# A nanobody against a NIPSNAP domain, side chain by side chain

A helical histidine gave this site its character, lying against both a tyrosine and a phenylalanine from the starting nanobody's CDR3. The target was a NIPSNAP domain-containing protein from Actinomycetes. Nothing was measured at the bench: every structure and outcome here was computed.

Target sequence: MFYEIRTEHARPGRGAELARYLDETVIPLHREQGMQVVGSFTGAADTVVWIRRFEDDADRERILEAVHQDPRCAAPAAAVSALTSDPAATIRLVPTAGSALR

Starting nanobody: QVQLVESGGGLVQPGGSLRLSCAASGFTFSSYAITWVRQAPGKGPEWIATISSDGKAYYDDSTKGRFTISRDNAKNTLYLQMTSLKPEDTALYYCAKPNKDDDNYFSFRGWYRGPGTQVTVSS

The two are predicted to dock like this:
Amino acid sequence: MFYEIRTEHARPGRGAELARYLDETVIPLHREQGMQVVGSFTGAADTVVWIRRFEDDADRERILEAVHQDPRCAAPAAAVSALTSDPAATIRLVPTAGSALR
Amino acid sequence: QVQLVESGGGLVQPGGSLRLSCAASGFTFSSYAITWVRQAPGKGPEWIATISSDGKAYYDDSTKGRFTISRDNAKNTLYLQMTSLKPEDTALYYCAKPNKDDDNYFSFRGWYRGPGTQVTVSS
Repeated sequence: MFYEIRTEHARPGRGAELARYLDETVIPLHREQGMQVVGSFTGAADTVVWIRRFEDDADRERILEAVHQDPRCAAPAAAVSALTSDPAATIRLVPTAGSALR
Repeated sequence: QVQLVESGGGLVQPGGSLRLSCAASGFTFSSYAITWVRQAPGKGPEWIATISSDGKAYYDDSTKGRFTISRDNAKNTLYLQMTSLKPEDTALYYCAKPNKDDDNYFSFRGWYRGPGTQVTVSS
């Protein structure tokens, strides 16, 4: 079991637009494929962060493959390309012993 | 390695037809959804159509009814049949496949794609 922090980099001034698009379209599509999305956040410099939880690498591979096979993801991928300036960054994390997230 | 190579573009008059092809290699073509994308100069990429591994097709509203996506899994080839072409359909057309191992998996920036084939609709 691990968490994944994904940071999206909106174009200057487009952070709020990207956050709305993630909340309304992108995250729901991932959840429909079984992804556990723990939360989403706006950050400084037009960043948007969302946090995913996976049971293991096989769980992650299965869910991302289902997202890639979902034809409804192609049009949102075009919209994300238009709203972002840089590659997303992903960091894998494991909870500490005292963490409330398990 | 994933390779996608488009062909069949050209110059046509408004109202004309073209059939684009996308030859795929380096992955199990029959197991993946594949997408047609177009991009005109000075514009962002535009989704046209996607076909699932089982052959179900999905279209953007702007081209629905004029364009037909299809696949031949035995030949590892994707097609786009375009009819009733308009000047606004002028663009570079390319086929694309998501890369689940790329940080940009949910934007066309990280998708595998070919070099594209130019379609020009002009009288």

Numbering is sequential along each chain and follows no antibody scheme. All substitutions were in the binder, each made on the template, meaning the best design up to that point.

## CDR3 along the target's helix and loop

Under N104D and F108L, predicted binding was better. The binder's Asp104 stayed against target Pro87 and added a hydrogen bond to the Ala88 backbone. Leu108 kept the phenylalanine's contacts with target Ala77, Ala78 and Ser81, and gained a main-chain hydrogen bond to Ala77. Either substitution could have been responsible, and both entered the template.

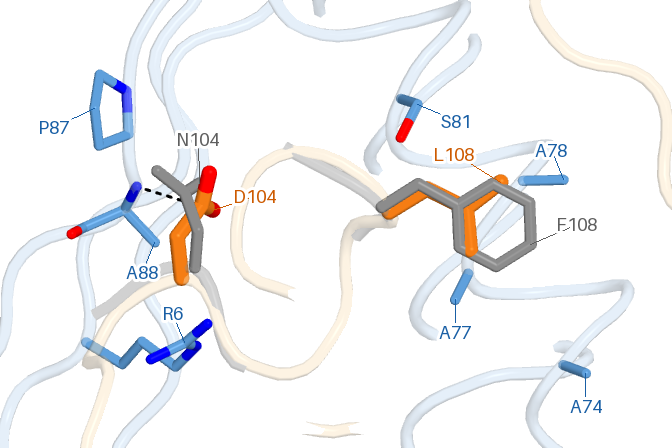
N104D and F108L near target Ala77, Ser81, Pro87 and Ala88, with old side chains gray, new ones orange and target residues blue. The close-ups each come from a single predicted structure, whose polar contacts are dashed; the discussion ignores those that don't recur across predictions.

According to the prediction, R109N made the binder worse at holding the target. Despite the like charge of target Arg11 nearby, the arginine had hydrogen-bonded to Thr84 and the Ser81 backbone. Asparagine only grazed Ser81, probably lacking the reach.

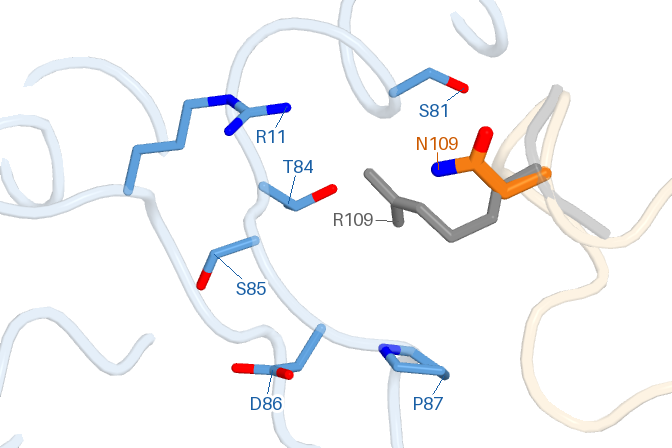
R109N with target Arg11, Ser81 and Thr84.

## Around the target's His68 to Ala77

With Y32G, we saw steady binding in the model, and the template stayed unchanged. The ring's packing against target Gln69 disappeared, as did the bond from the binder's Ser31 backbone to that glutamine. Apparently neither contributed much here.

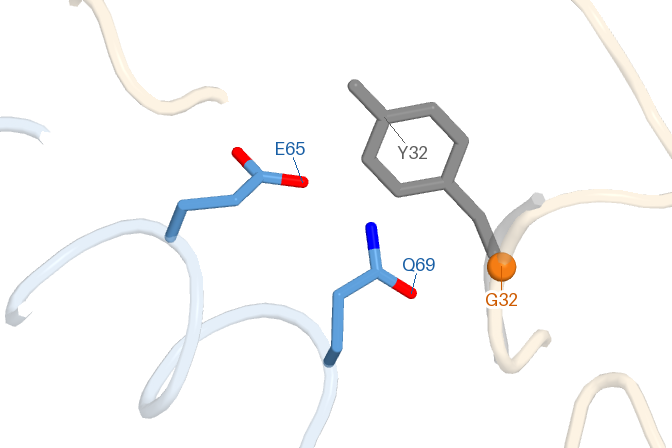
Y32G with target Glu65 and Gln69.

After K100A and W111L, the modelled interface was less stable. Ala100 exchanged a salt bridge to target Glu61 and packing against His68 for a backbone hydrogen bond to His68. Leu111 did not maintain the tryptophan's contact with target Ala74 and Ala77. Either loss could have explained the decline.

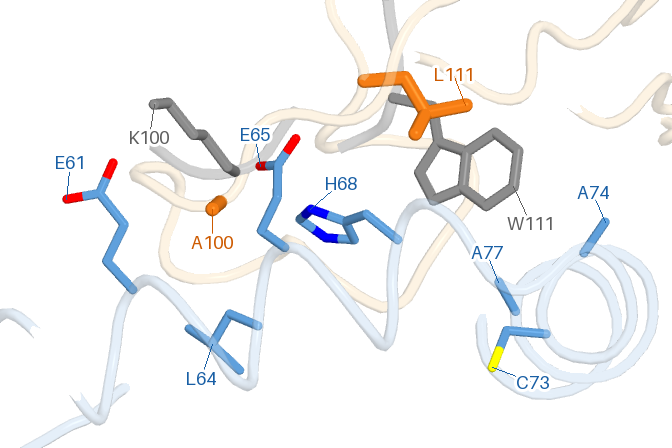
K100A and W111L with target Glu61, His68, Ala74 and Ala77.

Upon Y58G, the complex was predicted to form less readily. This CDR2 tyrosine had rested against target Pro71, a common pairing of aromatic and proline rings. Glycine left almost no contact, and new hydrogen bonds from binder Ser53 to target Gln69 seemingly did not compensate.

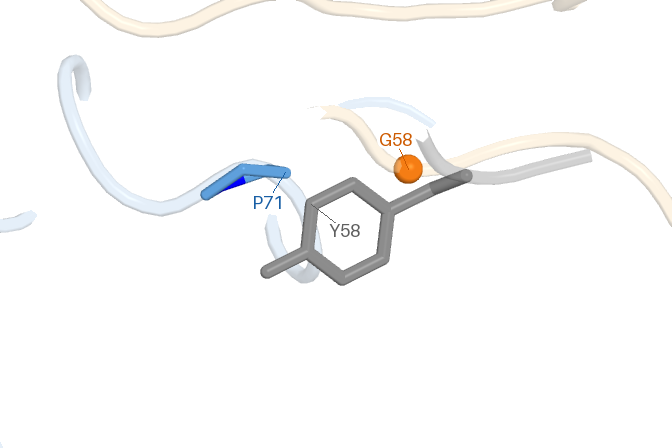
Y58G with target Pro71.

## The middle of CDR3

The D103Y and S107V variant was one to drop, with far worse predicted binding. Tyr103 kept the backbone bond to target Arg6 but lost the aspartate's bond to Thr90. Val107 lay against target Val80 and Ser81, where serine had hydrogen-bonded to Ser81, and the binder's Leu108 also lost its bond to that residue. The cost could not be assigned to either substitution alone.

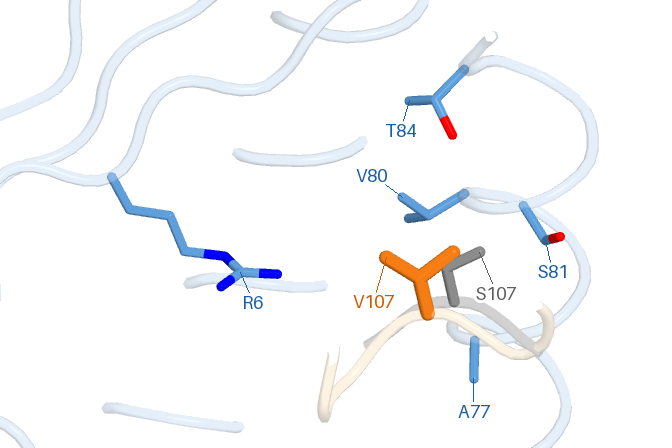
S107V with target Val80, Ser81 and Thr84.

Under F106W, computed binding was worse. The phenylalanine had occupied a largely hydrophobic pocket formed by target Val26, His30, Val67, Cys73, Pro76 and Ala77. Tryptophan reached Leu29 but left Ala77, while binder residues 107 and 108 lost their hydrogen bonds to target Ser81. The larger ring may have displaced the loop.

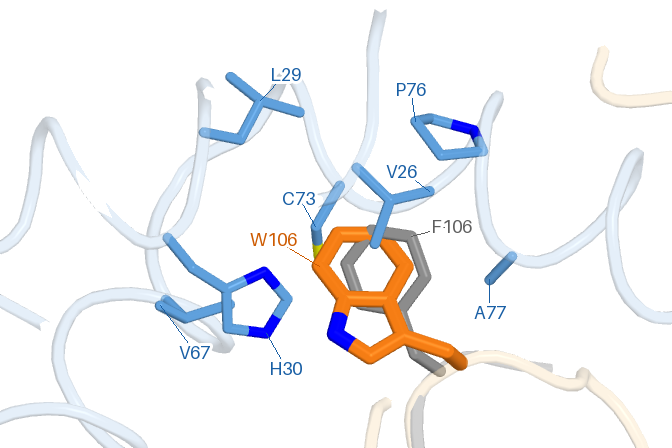
F106W with target Val26, Leu29, His30, Val67 and Ala77.

Y32M with F106N left the binder no better or worse at holding the target in the prediction, and neither was carried forward. Met32 still lay against target Gln69. Asn106 gave up the hydrophobic contacts and hydrogen-bonded to Arg6 and Glu8 on the target's strand, suggesting that polar bonds could stand in for the ring's packing.

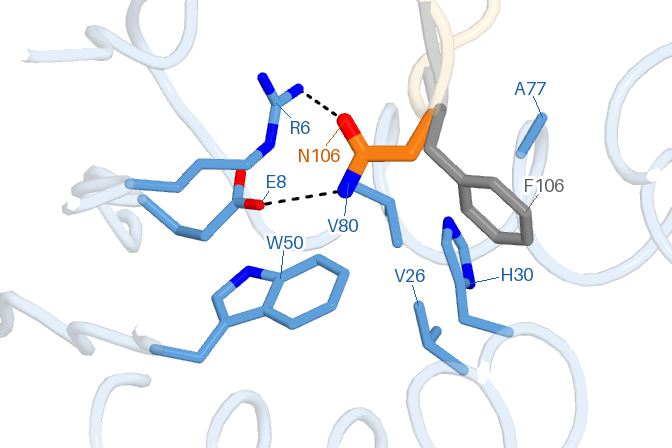
F106N with target Arg6, Glu8, Val26 and His30.

With F106Y, we saw looser predicted binding. Tyrosine kept most of the pocket contacts but lost target Ala77. Its hydroxyl gained no hydrogen bond to the target, so burying an unsatisfied polar group was a plausible cost.

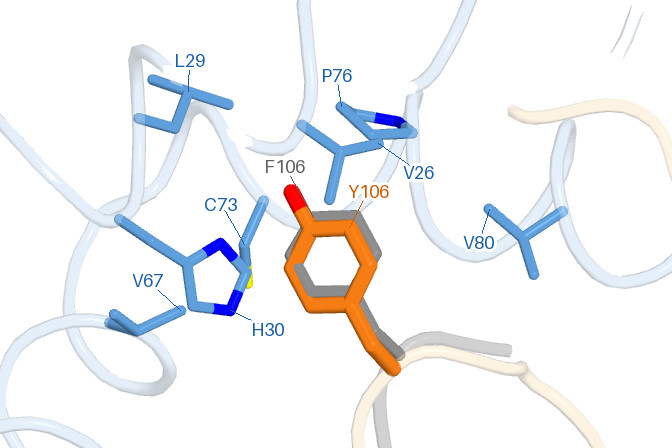
F106Y with target Val26, His30, Val67, Cys73 and Pro76.

## The surfaces at target Pro71 and Ser81

After Y58F, the modelled interface was about as stable as before, and the template kept its tyrosine. Phenylalanine covered target Pro71 too. Set beside the glycine result, this suggested that the ring mattered and the hydroxyl was dispensable.

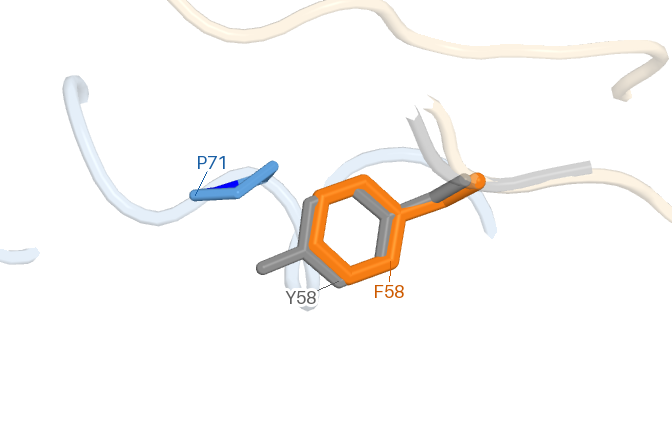
Y58F with target Pro71.

Upon S107E, the complex was expected to form far less readily. Serine's hydrogen bond to target Ser81 was lost, and glutamate brushed residues from Ala77 to Ala88 without settling against any. A long, charged side chain probably fitted poorly here, particularly near target Asp86.

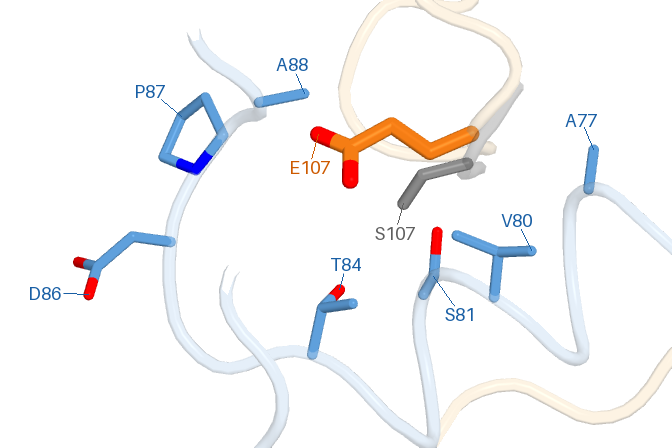
S107E with target Val80, Ser81, Thr84 and Asp86.

The Y32L and Y58G variant was dropped, its predicted binding far worse. Leu32 scarcely reached target Glu65 and Gln69, Gly58 again uncovered Pro71, and binder Tyr105 lost its packing against target His30. The decline exceeded that of Y58G alone, so Tyr32 may have mattered more once the CDR2 ring was gone.

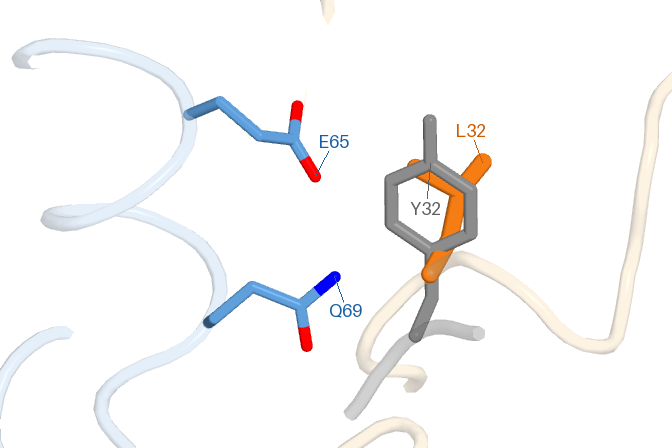
Y32L with target Glu65 and Gln69.

Under A33Y, predicted binding was better. Alanine had made only glancing contact with target Gln69, whereas tyrosine spread across Gln69, Asp70, Pro71 and Ala74. Filling that space apparently outweighed the loss of the binder's Ser31 backbone bond to Gln69. Tyr33 joined the template.

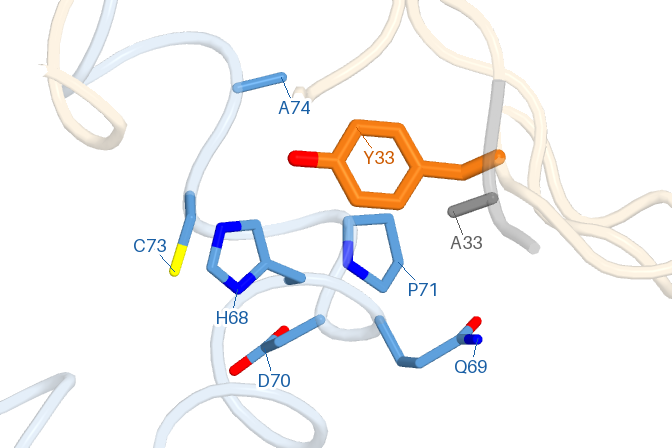
A33Y with target Gln69, Asp70, Pro71 and Ala74.

## Between the target's pocket and strand

According to the prediction, F106Y with L108I made the binder far worse at holding the target. This time Tyr106 lay against target Arg6, His30, Trp50 and Val67 and hydrogen-bonded to His30. The binder's Tyr105 lost its packing against Arg6 and His30, as though the tyrosines competed. Ile108 kept the leucine's packing, although a cost from its branching could not be excluded.

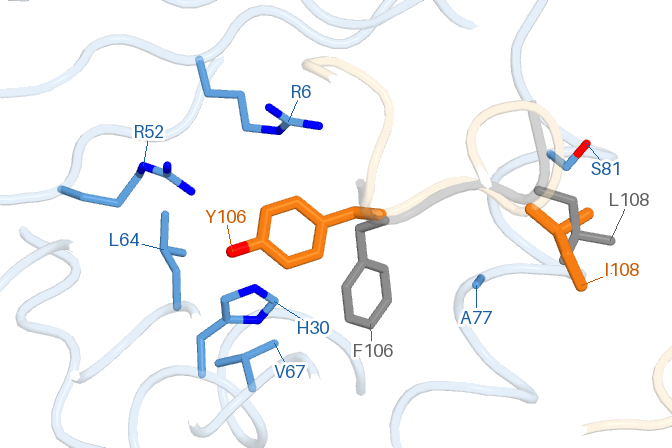
F106Y and L108I with target Arg6, His30, Val67, Ala77 and Ser81.

With F106T, we saw tighter binding in the model, and this variant became the template. Like asparagine, threonine traded the hydrophobic contacts for hydrogen bonds to target Arg6 and Glu8. The binder's Asp103 also gained a salt bridge to Arg6. A compact polar side chain seemed able to engage the strand without crowding its neighbours.

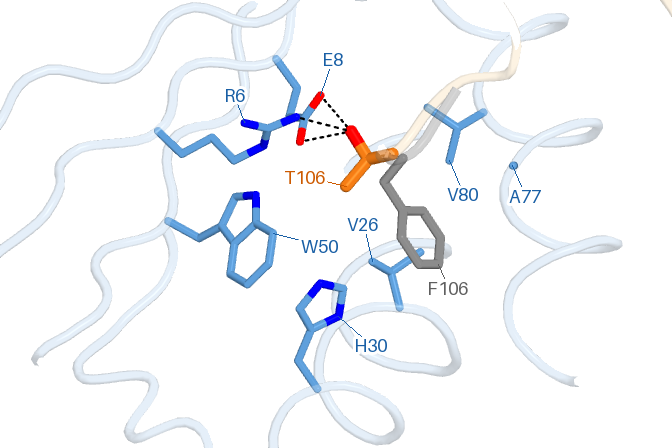
F106T with target Arg6, Glu8, His30 and Trp50.

## The flanks at target Ala74 and Pro87

After W111V, the computed interface was far less stable. Valine had no lasting contact where tryptophan had covered target Ala74 and Ala77, and the binder's Asp103 and Arg109 lost bonds to target Thr90 and Ser81, respectively. As with leucine earlier, an aliphatic side chain appeared too short to reach this flat, alanine-rich surface.

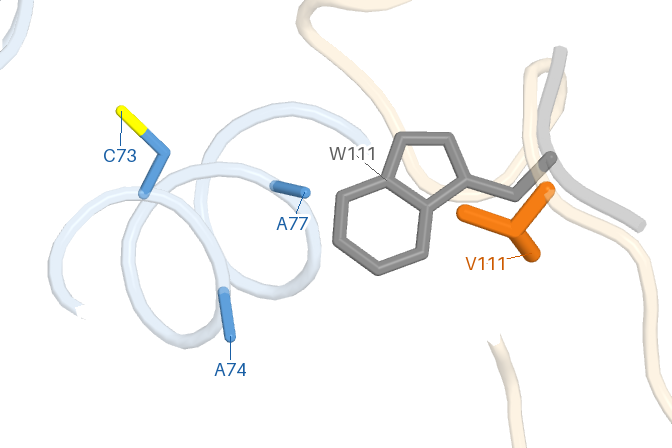
W111V with target Cys73, Ala74 and Ala77.

Upon T35M and D104M, the complex was predicted to form far less readily. Met35 still touched target Ala74 and Met104 still touched Pro87, but the bond to the Ala88 backbone vanished, along with binder Pro98's contact with target His68. These changes did not clearly explain so large a decline, and neither substitution was tried alone.

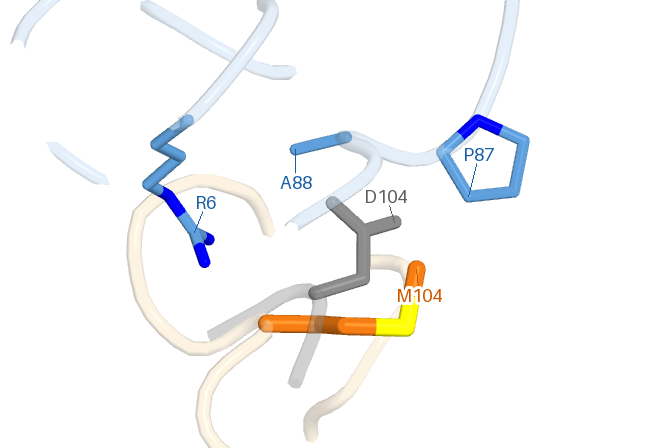
D104M with target Arg6, Pro87 and Ala88.

## The whole interface

The best design carried A33Y, N104D, F106T and F108L. Its predicted binding was far better than the starting nanobody's, and its interface was modelled with confidence.

Final nanobody: QVQLVESGGGLVQPGGSLRLSCAASGFTFSSYYITWVRQAPGKGPEWIATISSDGKAYYDDSTKGRFTISRDNAKNTLYLQMTSLKPEDTALYYCAKPNKDDDDYTSLRGWYRGPGTQVTVSS

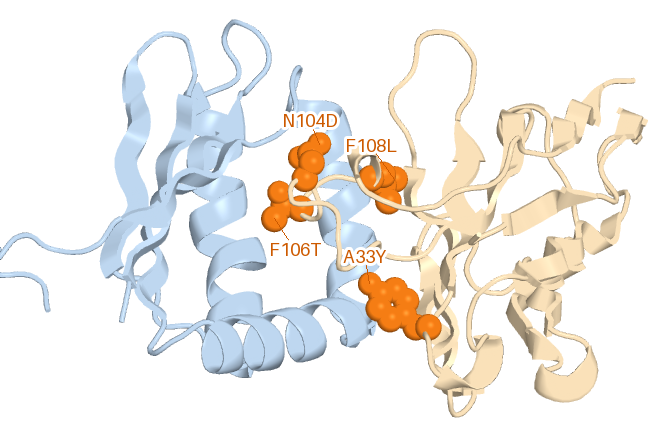
The final complex, with the target pale blue, the binder pale orange and side chains that differ from the start as orange spheres.

The predictions favored broad aromatic side chains over the target's proline and alanines: tyrosine at binder position 33, tyrosine or phenylalanine at 58, and tryptophan at 111. Leucine sufficed at 108, and position 32 was tolerant while the ring at 58 remained.

In CDR3 they favored well-placed polar groups: Thr106 facing target Arg6 and Glu8, a small serine at 107 beside Ser81, and a long arginine at 109 reaching Thr84. Aspartates at 103 and 104 fitted that pattern, though they were only changed alongside other positions. The binder's Tyr105, bonded to target His30 and Arg52, looked central but was never varied. The changes to avoid, by these predictions, were rings larger than phenylalanine at 106, glutamate at 107, a short side chain at 109, and removal of the ring at 58 or 111.